# Reading an antibody interface on a DoxX family protein

The starting design is an antibody Fv set against a largely helical patch of a DoxX family membrane protein from Gleimia hominis. All structures and binding effects here are model predictions, not experimental findings.

Target: MLSKLTDFAGRLAVAPILIVGAKSALDNAEALAPMIKKQMEQVGLSDLPVEASSLVKFNAYAQMAGAAALSLGIFKRTAAAGLATSLALTTVAGHQFWSEETEEAANAQKLHFFKNLAMIGYMVSIAGSDK

Starting design: VH: DVQLQESGPSLVKPSQTLSLTCSVTGDSYRAPNLSWIRKFPGNRLEYMGYVNLLGLGKYNPSLKSRISITRDTSKNQYYLDLNSVTTEDTATYYCANLQGYYWGQGTLVTVSA VL: DIVLTQSPATLSVTPGNSVSLSCRASQSVGNDLHWYQQKSHESPRLLIKAASTLRSGIPSRFSGSGSGTDFTLSINSVETEDFGMYFCQQDYKLPYTFGGGTKLEIK

Structure prediction before any mutation:
């Protein structure tokens, strides 16, 4: 009983950042698309058969759906797996600390990168749970 | 800071393989994608290719059959191999990070019999 | 391949005057156009990233403008250390390409 409440609280805690981030991406999808396409090409995720703006929008809607499903406790393992994948792609494309000009800029992006990695780790643990 | 330094032979005979090494020191995590660029006599620059984060080379199509760019992350070294060279491959070879913020000093390689 | 055409090929200027260098792309490169300076016996040095972003440590007399196909590097009040070669480079589409260069020399 206590574990169900703490599990619920944990899943609710990550929903705000996913919703806020997804809404921002939807509002700015066309402006973000060229940068995202280029960054994904540089990390080896090139030659996708779809427009980058559509990928940004799809990922944003998937994050919103995943956050809702996770909050409601429905399809938890699938939602967590999808969110882990989405966060991994967003993190690699958006927080490339290895691409920054200065150590100061790199350190700022490095912090964001590893914060996202912690959220990915939480999603993976939900996806791998037997509950 | 990130420091890049090219090393290798300055003279290579035609039909042989030109092999160069780029050594990365300092904050090497800020140069995981490394490019090779060459400057021909007459000040023409050519982008040869780069290695991506998965260790796969992405090459200029004009060189694709002859070029290999690889890395050894344990040594912080990046390698350029250019097969079947001719005198037209005589150039100053540079390594640089993909974004262009850090460049090696360049090494002149002459292809001559 | 995206061809970058730089003009003029040579630009002679008296120190203290201002100049503009042109780079024209054969197709749109968005803002993925970068400016390099190369002095004799030195490696290229990035000046301007993404058409208009001045690199840290580069003097404010350098500026970049343009988008799509037409790009300009401006140098206000040229100093003696500014003489050398200037190249534009695109990384919008493989193969990445450089312009032919503009030589900035003392008049």
């Amino acid at each position: 009983m206590l574990s169900k409440l703490t599990d619920f609280a944990g899943r609710l805690a990550v929903a705000p950042i996913l919703i806020v981030g997804a809404k921002s991406a939807l509002d700015n999808a066309e402006a973000l698309a060229p940068m995202i396409k280029k960054q994904m090409e540089q990390v080896g995720l090139s030659d996708l058969p779809v427009e980058a703006s559509s990928l940004v929008k799809f990922n944003a809607y998937a994050q919103m759906a995943g956050a809702a499903a996770l909050s409601l406790g429905i399809f938890k393992r699938t939602a967590a797996a999808g969110l882990a994948t989405s966060l991994a792609l967003t993190t690699v494309a958006g927080h490339q600390f290895w691409s920054e000009e200065t150590e100061e800029a790199a350190n700022a992006q490095k912090l964001h990168f590893f914060k996202n990695l912690a959220m990915i780790g939480y999603m993976v643990s939900i996806a791998g749970s037997d509950k | 800071d990130v420091q890049l330094q090219e090393s290798g032979p300055s003279l290579v005979k035609p039909s042989q393989t030109l092999s160069l090494t780029c050594s990365v020191t300092g904050d090497s995590y800020r140069a995981p994608n490394l490019s090779w660029i060459r400057k021909f006599p007459g000040n023409r620059l050519e982008y040869m290719g780069y290695v991506n984060l998965l260790g796969l080379g992405k090459y200029n199509p004009s060189l694709k059959s002859r070029i290999s760019i690889t890395r050894d992350t344990s040594k912080n070294q990046y390698y350029l191999d250019l097969n079947s060279v001719t005198t037209e491959d005589t150039a100053t070879y540079y390594c640089a990070n993909l974004q262009g913020y850090y460049w090696g000093q360049g090494t002149l390689v002459t292809v001559s019999a | 391949d995206i061809v970058l055409t730089q003009s003029p090929a040579t630009l002679s200027v008296t120190p203290g005057n201002s100049v503009s260098l042109s780079c024209r792309a054969s197709q749109s490169v968005g803002n993925d156009l970068h400016w390099y300076q190369q002095k004799s016996h030195e490696s290229p040095r990035l000046l301007i990233k993404a058409a208009s972003t001045l690199r840290s440590g580069i003097p404010s007399r350098f500026s970049g403008s343009g988008s799509g196909t037409d790009f300009t590097l401006s140098i206000n009040s040229v100093e003696t250390e500014d003489f050398g070669m200037y190249f534009c480079q695109q990384d919008y589409k493989l193969p990445y390409t450089f312009g032919g260069g503009t030589k900035l020399e003392i008049k």

Binder residues carry H: for the heavy chain or L: for the light, and are numbered sequentially along each chain rather than by an antibody scheme. Unprefixed residues belong to the target.

At the outset, H:Tyr29 and H:Pro32 rest on Phe97 and Trp98, and H:Leu98 lies against Gln42. H:Arg30 and H:Tyr102 hydrogen-bond to the backbone of Glu101, while salt bridges join L:Arg55 to Glu101 and L:Asp91 to Lys38. Each trial is compared with the reference, the best design so far.

## Around the target's Lys38 and Glu41

Q: What is the predicted verdict on L:Asp32Gln/L:Lys93Pro?

A: Favorable, with stronger binding expected, so both substitutions enter the reference. In CDR-L1, L:Asp32 only grazes Lys38, whereas the longer glutamine hydrogen-bonds to it. Position L:93 has no lasting contact either way, and the heavy chain gains contacts with Gln42, Gly44 and Thr102. The glutamine's reach may help, but neither substitution is tested alone.

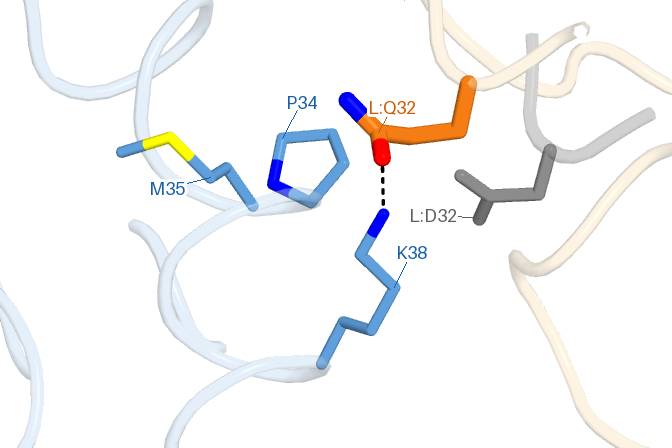
L:Asp32Gln beside Pro34, Met35 and Lys38, with the old side chain gray, the new one orange and target residues blue. The close-ups each come from a single predicted structure, whose polar contacts are dashed; only those that persist from model to model count as bonds in the text.

Q: Would H:Lys58Ile hurt the modelled hold on the target?

A: No, it should help, and it is kept. The CDR-H2 lysine has no steady contact, and isoleucine just brushes Glu41. L:Leu94 now packs against that glutamate, although H:Asn33 loses a hydrogen bond to the Gln42 backbone. The benefit may be indirect, through better seating of nearby loops.

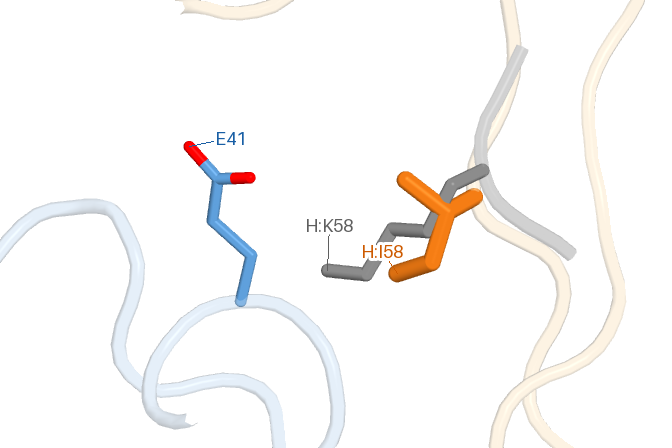
H:Lys58Ile near Glu41.

Q: Does H:Tyr50Thr/L:Asp91Trp strengthen predicted binding?

A: No, it is computed to be far weaker, and the reference stands. The pair replaces a tyrosine lying on Gln42 and the aspartate that pairs with Lys38. The variant cannot be placed reliably, so its contacts are unknown. Trading a salt bridge for a bulky neutral ring is a plausible cost.

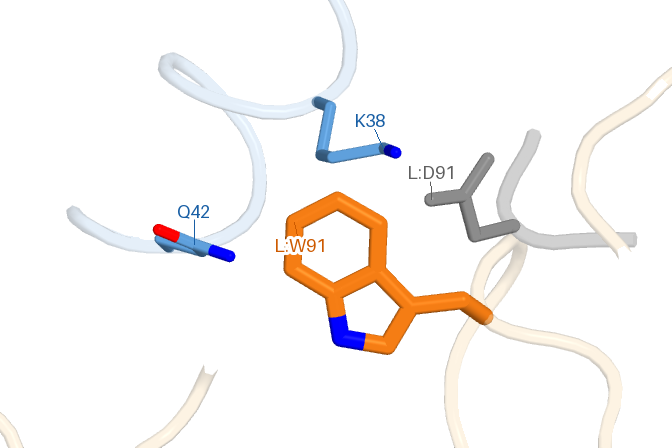
L:Asp91Trp with Lys38 and Gln42.

## The target's Phe97 to Glu101 stretch

Q: If H:Tyr29Phe were the only difference, would predicted binding stay the same?

A: No, it would decrease, so tyrosine stays. This CDR-H1 tyrosine touches Phe97 and Lys110, while phenylalanine touches Phe97 and Trp98. The hydroxyl may suit the polar edge near Lys110, although no hydrogen bond shows there.

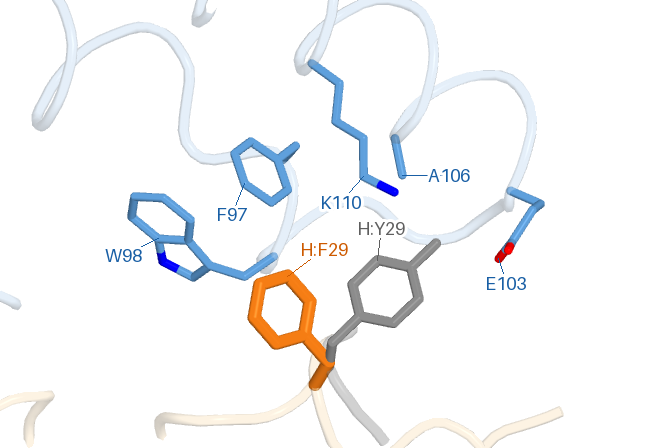
H:Tyr29Phe among Phe97, Trp98, Glu103, Ala106 and Lys110.

Q: Which is expected to bind more strongly, H:Tyr101Leu or the reference?

A: The reference, which is retained. Both side chains pack on Glu101 from CDR-H3, but their neighbors shift. H:Arg30 and H:Tyr102 lose their hydrogen bonds to the Glu101 backbone, and L:Arg55 loses its packing there. New contacts with Trp98, Glu100 and Glu101 apparently fail to compensate, suggesting that tyrosine helps organize this site.

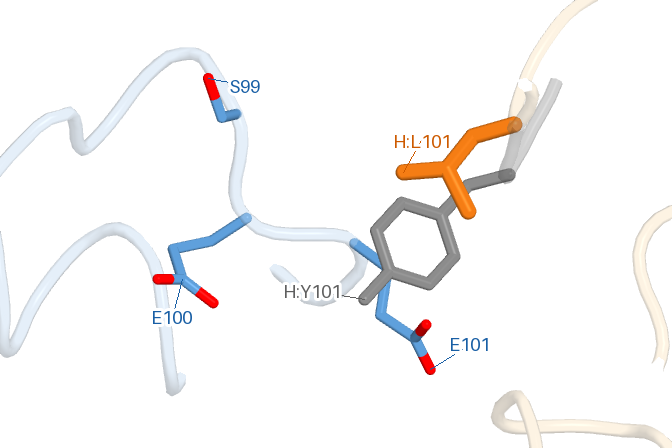
H:Tyr101Leu beside Ser99, Glu100 and Glu101.

Q: How does the prediction judge H:Leu98His/L:Arg55Asn?

A: Unfavorably: binding should weaken, and the pair is dropped. Histidine scarcely reaches Gln42, where leucine packs, and neutral asparagine gives up arginine's salt bridge to Glu101. Heavy-chain hydrogen bonds appear at Glu41 and Gln42, but packing on Trp98 and a bond to Ser99 disappear. Either substitution could be responsible.

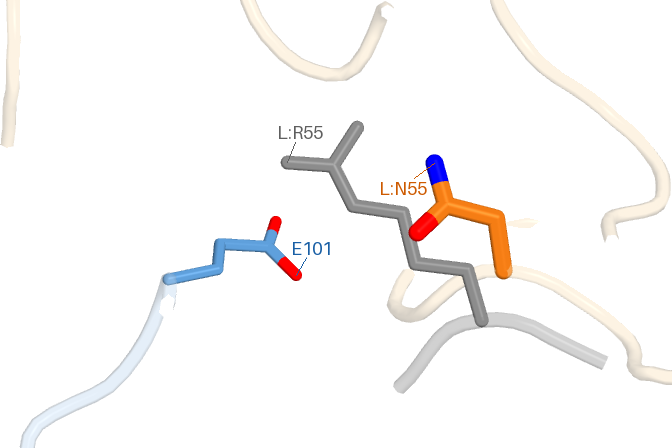
L:Arg55Asn next to Glu101.

## The target's Gln42 and the flanking contacts

Q: Would H:Tyr50Leu harm binding in the model?

A: No, it is predicted to help, and it joins the reference. Tyrosine packs on Gln42, while leucine makes no steady target contact. H:Ile58 takes up packing on Gln42 as H:Asn52 loses it, L:Tyr92 shifts from Pro34 to Lys38, and H:Arg30 meets Ala106. Removing the ring may let neighbors settle better, though the earlier threonine pair shows that shrinking it is no guarantee.

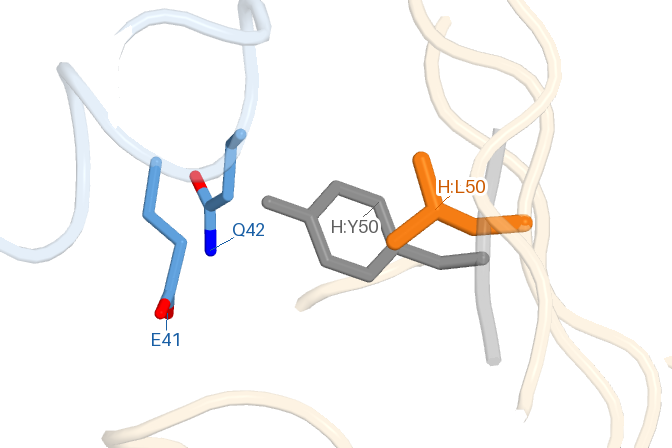
H:Tyr50Leu near Glu41 and Gln42.

Q: Does H:Leu53Met/H:Leu98Ile tighten the computed grip?

A: No, predicted binding stays roughly where it was, and neither is adopted. Methionine covers Trp98 as leucine does, while isoleucine makes only glancing contact with Gln42. These hydrophobic exchanges seem tolerated, though opposing effects could cancel.

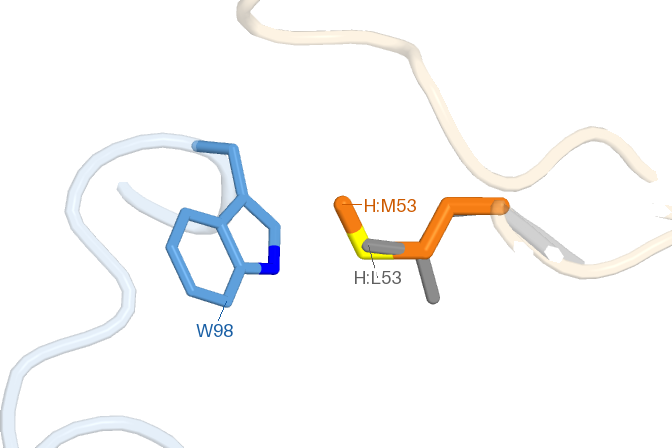
H:Leu53Met against Trp98.

Q: With only H:Tyr101Phe/L:Tyr92Arg changed, would modelled binding hold steady?

A: No, it would fall sharply, and the pair is set aside. In the reference, H:Tyr101 rests on Glu101, and L:Tyr92 on Lys37, Lys38 and Glu41. No dependable arrangement emerges for the variant. Arginine might be repelled by the lysines, but the lost H:Tyr101 hydroxyl could also matter.

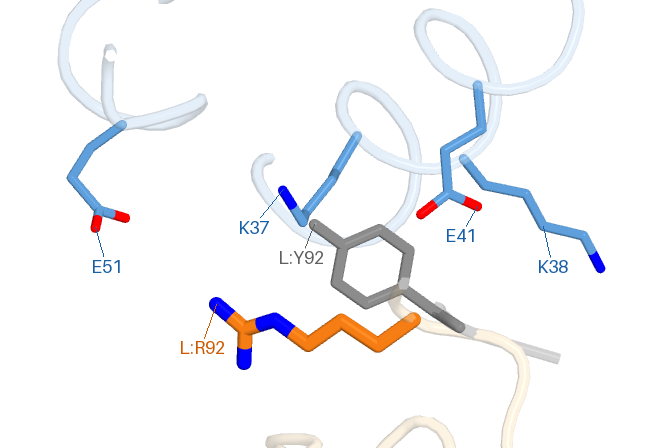
L:Tyr92Arg with Lys37, Lys38, Glu41 and Glu51.

Q: How does H:Leu98Ser/L:Leu94His rank against the reference?

A: The reference is predicted to bind far more strongly and remains in place. H:Leu98 packs on Gln42, and L:Leu94 packs on Glu41 while hydrogen-bonding to it through its own backbone. The variant's position is uncertain. Making both leucines polar may remove useful packing, since even polar target side chains have greasy stems.

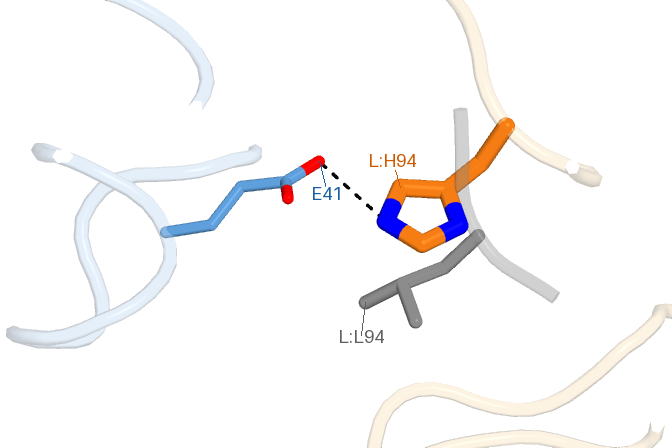
L:Leu94His beside Glu41.

Q: What is the computed verdict on H:Tyr29Arg/L:Tyr96Ile?

A: Very unfavorable, with much weaker binding expected, so both tyrosines remain. The pair removes the ring on Phe97 and a hydrogen bond from L:Tyr96 to Gln42, which isoleucine's side chain cannot make. With no trustworthy model of the complex, the blame cannot be divided.

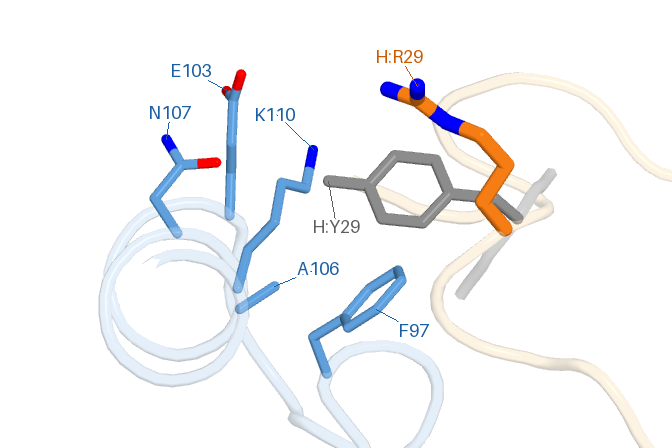
H:Tyr29Arg, laid onto the earlier design's pose, with Phe97, Glu103, Ala106, Asn107 and Lys110.

## The light chain at Lys38 and the interface edges

Q: Would L:Asp91Thr hurt how the binder is predicted to stick?

A: Yes, badly, and aspartate is retained. Threonine hydrogen-bonds to Lys38 but cannot form the salt bridge. L:Tyr92 also loses its packing on Lys38, and L:Tyr96 its bond to Gln42. Together with the tryptophan pair, this suggests that a negative charge here anchors CDR-L3.

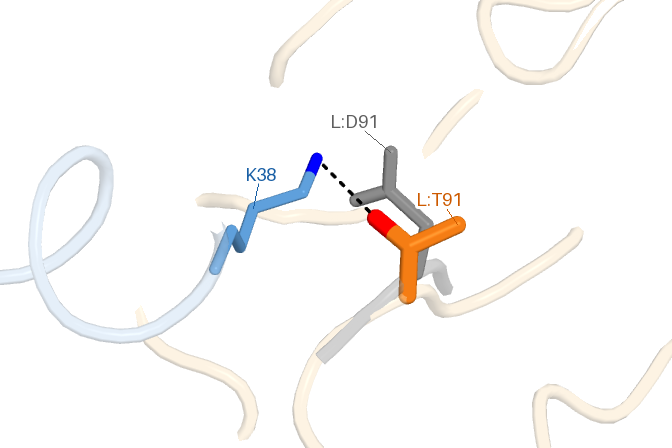
L:Asp91Thr facing Lys38.

Q: Does L:Tyr92Leu strengthen the modelled hold?

A: Yes, binding is predicted to strengthen, and this becomes the reference. Tyrosine lies across Lys37, Lys38 and Glu41. Leucine keeps the lysines but exchanges Glu41 for Pro34, which L:Gln32 now touches too. It seems to fit the nonpolar surface of the proline ring and lysine stems.

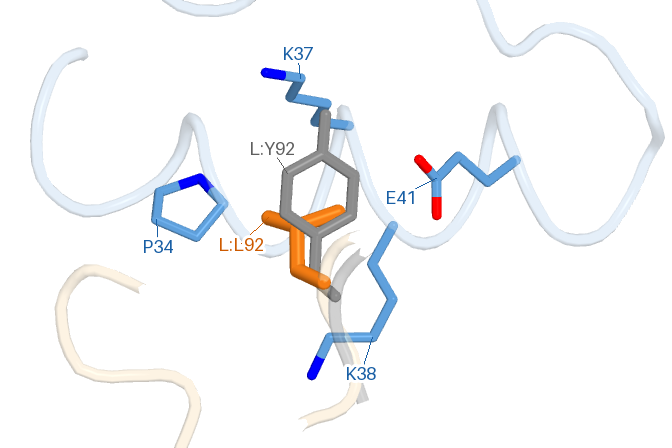
L:Tyr92Leu among Pro34, Lys37, Lys38 and Glu41.

Q: If H:Leu56Ile/L:Asn31Asp were the sole change, would predicted binding remain the same?

A: Yes, essentially, so the reference is unchanged. H:Leu56 only skims Val43 and Gly44, and isoleucine loses that touch. Neither residue at L:31 steadily meets the target. Both positions probably lie too far out to contribute much.

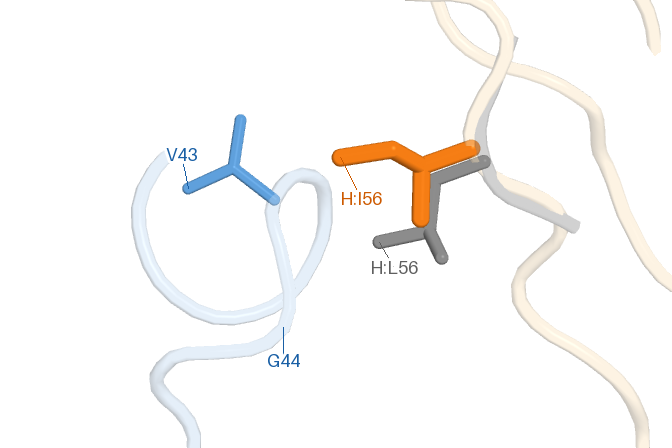
H:Leu56Ile near Val43 and Gly44.

Q: Between L:Leu92Ile and the reference, which should bind more strongly?

A: The reference is predicted to, so leucine stays. Isoleucine keeps Pro34 and Lys37 but loses Lys38. It branches closer to the backbone, which suggests that shape matters here as well as hydrophobicity.

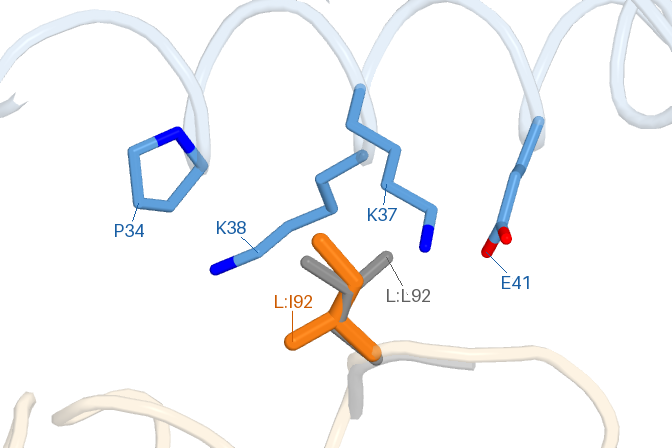
L:Leu92Ile with Pro34, Lys37, Lys38 and Glu41.

Q: What does the prediction make of H:Tyr102Phe?

A: No real change in binding is expected, and tyrosine is kept. Phenylalanine loses the hydrogen bond to the Glu101 backbone and only brushes Glu100 and Glu101. That bond may be worth little, perhaps because water can replace it.

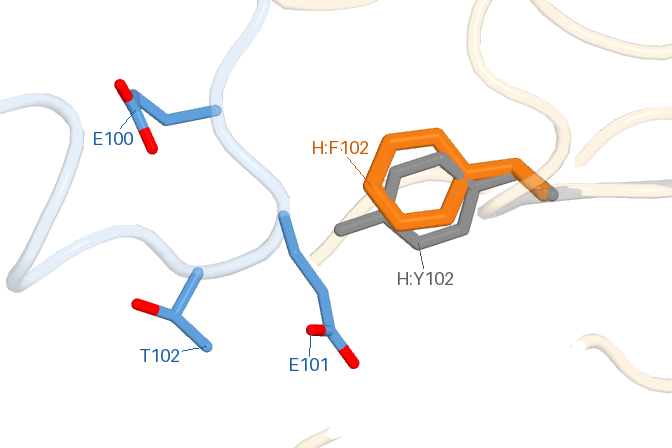
H:Tyr102Phe beside Glu100, Glu101 and Thr102.

## The whole interface

The best design carries H:Tyr50Leu/H:Lys58Ile/L:Asp32Gln/L:Lys93Pro/L:Tyr92Leu. It is predicted to bind far better than the start, with a confidently modelled interface.

Final design: VH: DVQLQESGPSLVKPSQTLSLTCSVTGDSYRAPNLSWIRKFPGNRLEYMGLVNLLGLGIYNPSLKSRISITRDTSKNQYYLDLNSVTTEDTATYYCANLQGYYWGQGTLVTVSA VL: DIVLTQSPATLSVTPGNSVSLSCRASQSVGNQLHWYQQKSHESPRLLIKAASTLRSGIPSRFSGSGSGTDFTLSINSVETEDFGMYFCQQDLPLPYTFGGGTKLEIK

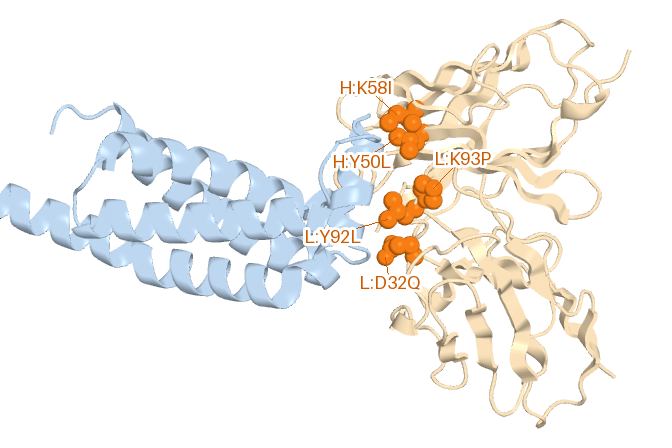
The final complex, with the target pale blue, the binder pale orange and side chains that differ from the start as orange spheres.

Around the target's Lys38, the predictions favor a negative charge at L:91 and leucine at L:92, ahead of tyrosine or isoleucine. Glutamine at L:32 adds a hydrogen bond, though its benefit is seen only alongside L:Pro93. Near Glu41 and Gln42, they favor leucine at H:50 and isoleucine at H:58. Across the patch, they favor tyrosine at H:29 against Phe97 and at H:101 against Glu101.

Paired trials give less certain support for hydrophobic side chains at H:98 and L:94, a hydrogen-bonding tyrosine at L:96, and arginine at L:55 opposite Glu101. Conservative changes at H:53, H:56, H:102 and L:31 appear tolerated. The predictions argue against removing the H:29 hydroxyl, replacing the H:101 ring with leucine and, most clearly, neutralizing L:Asp91.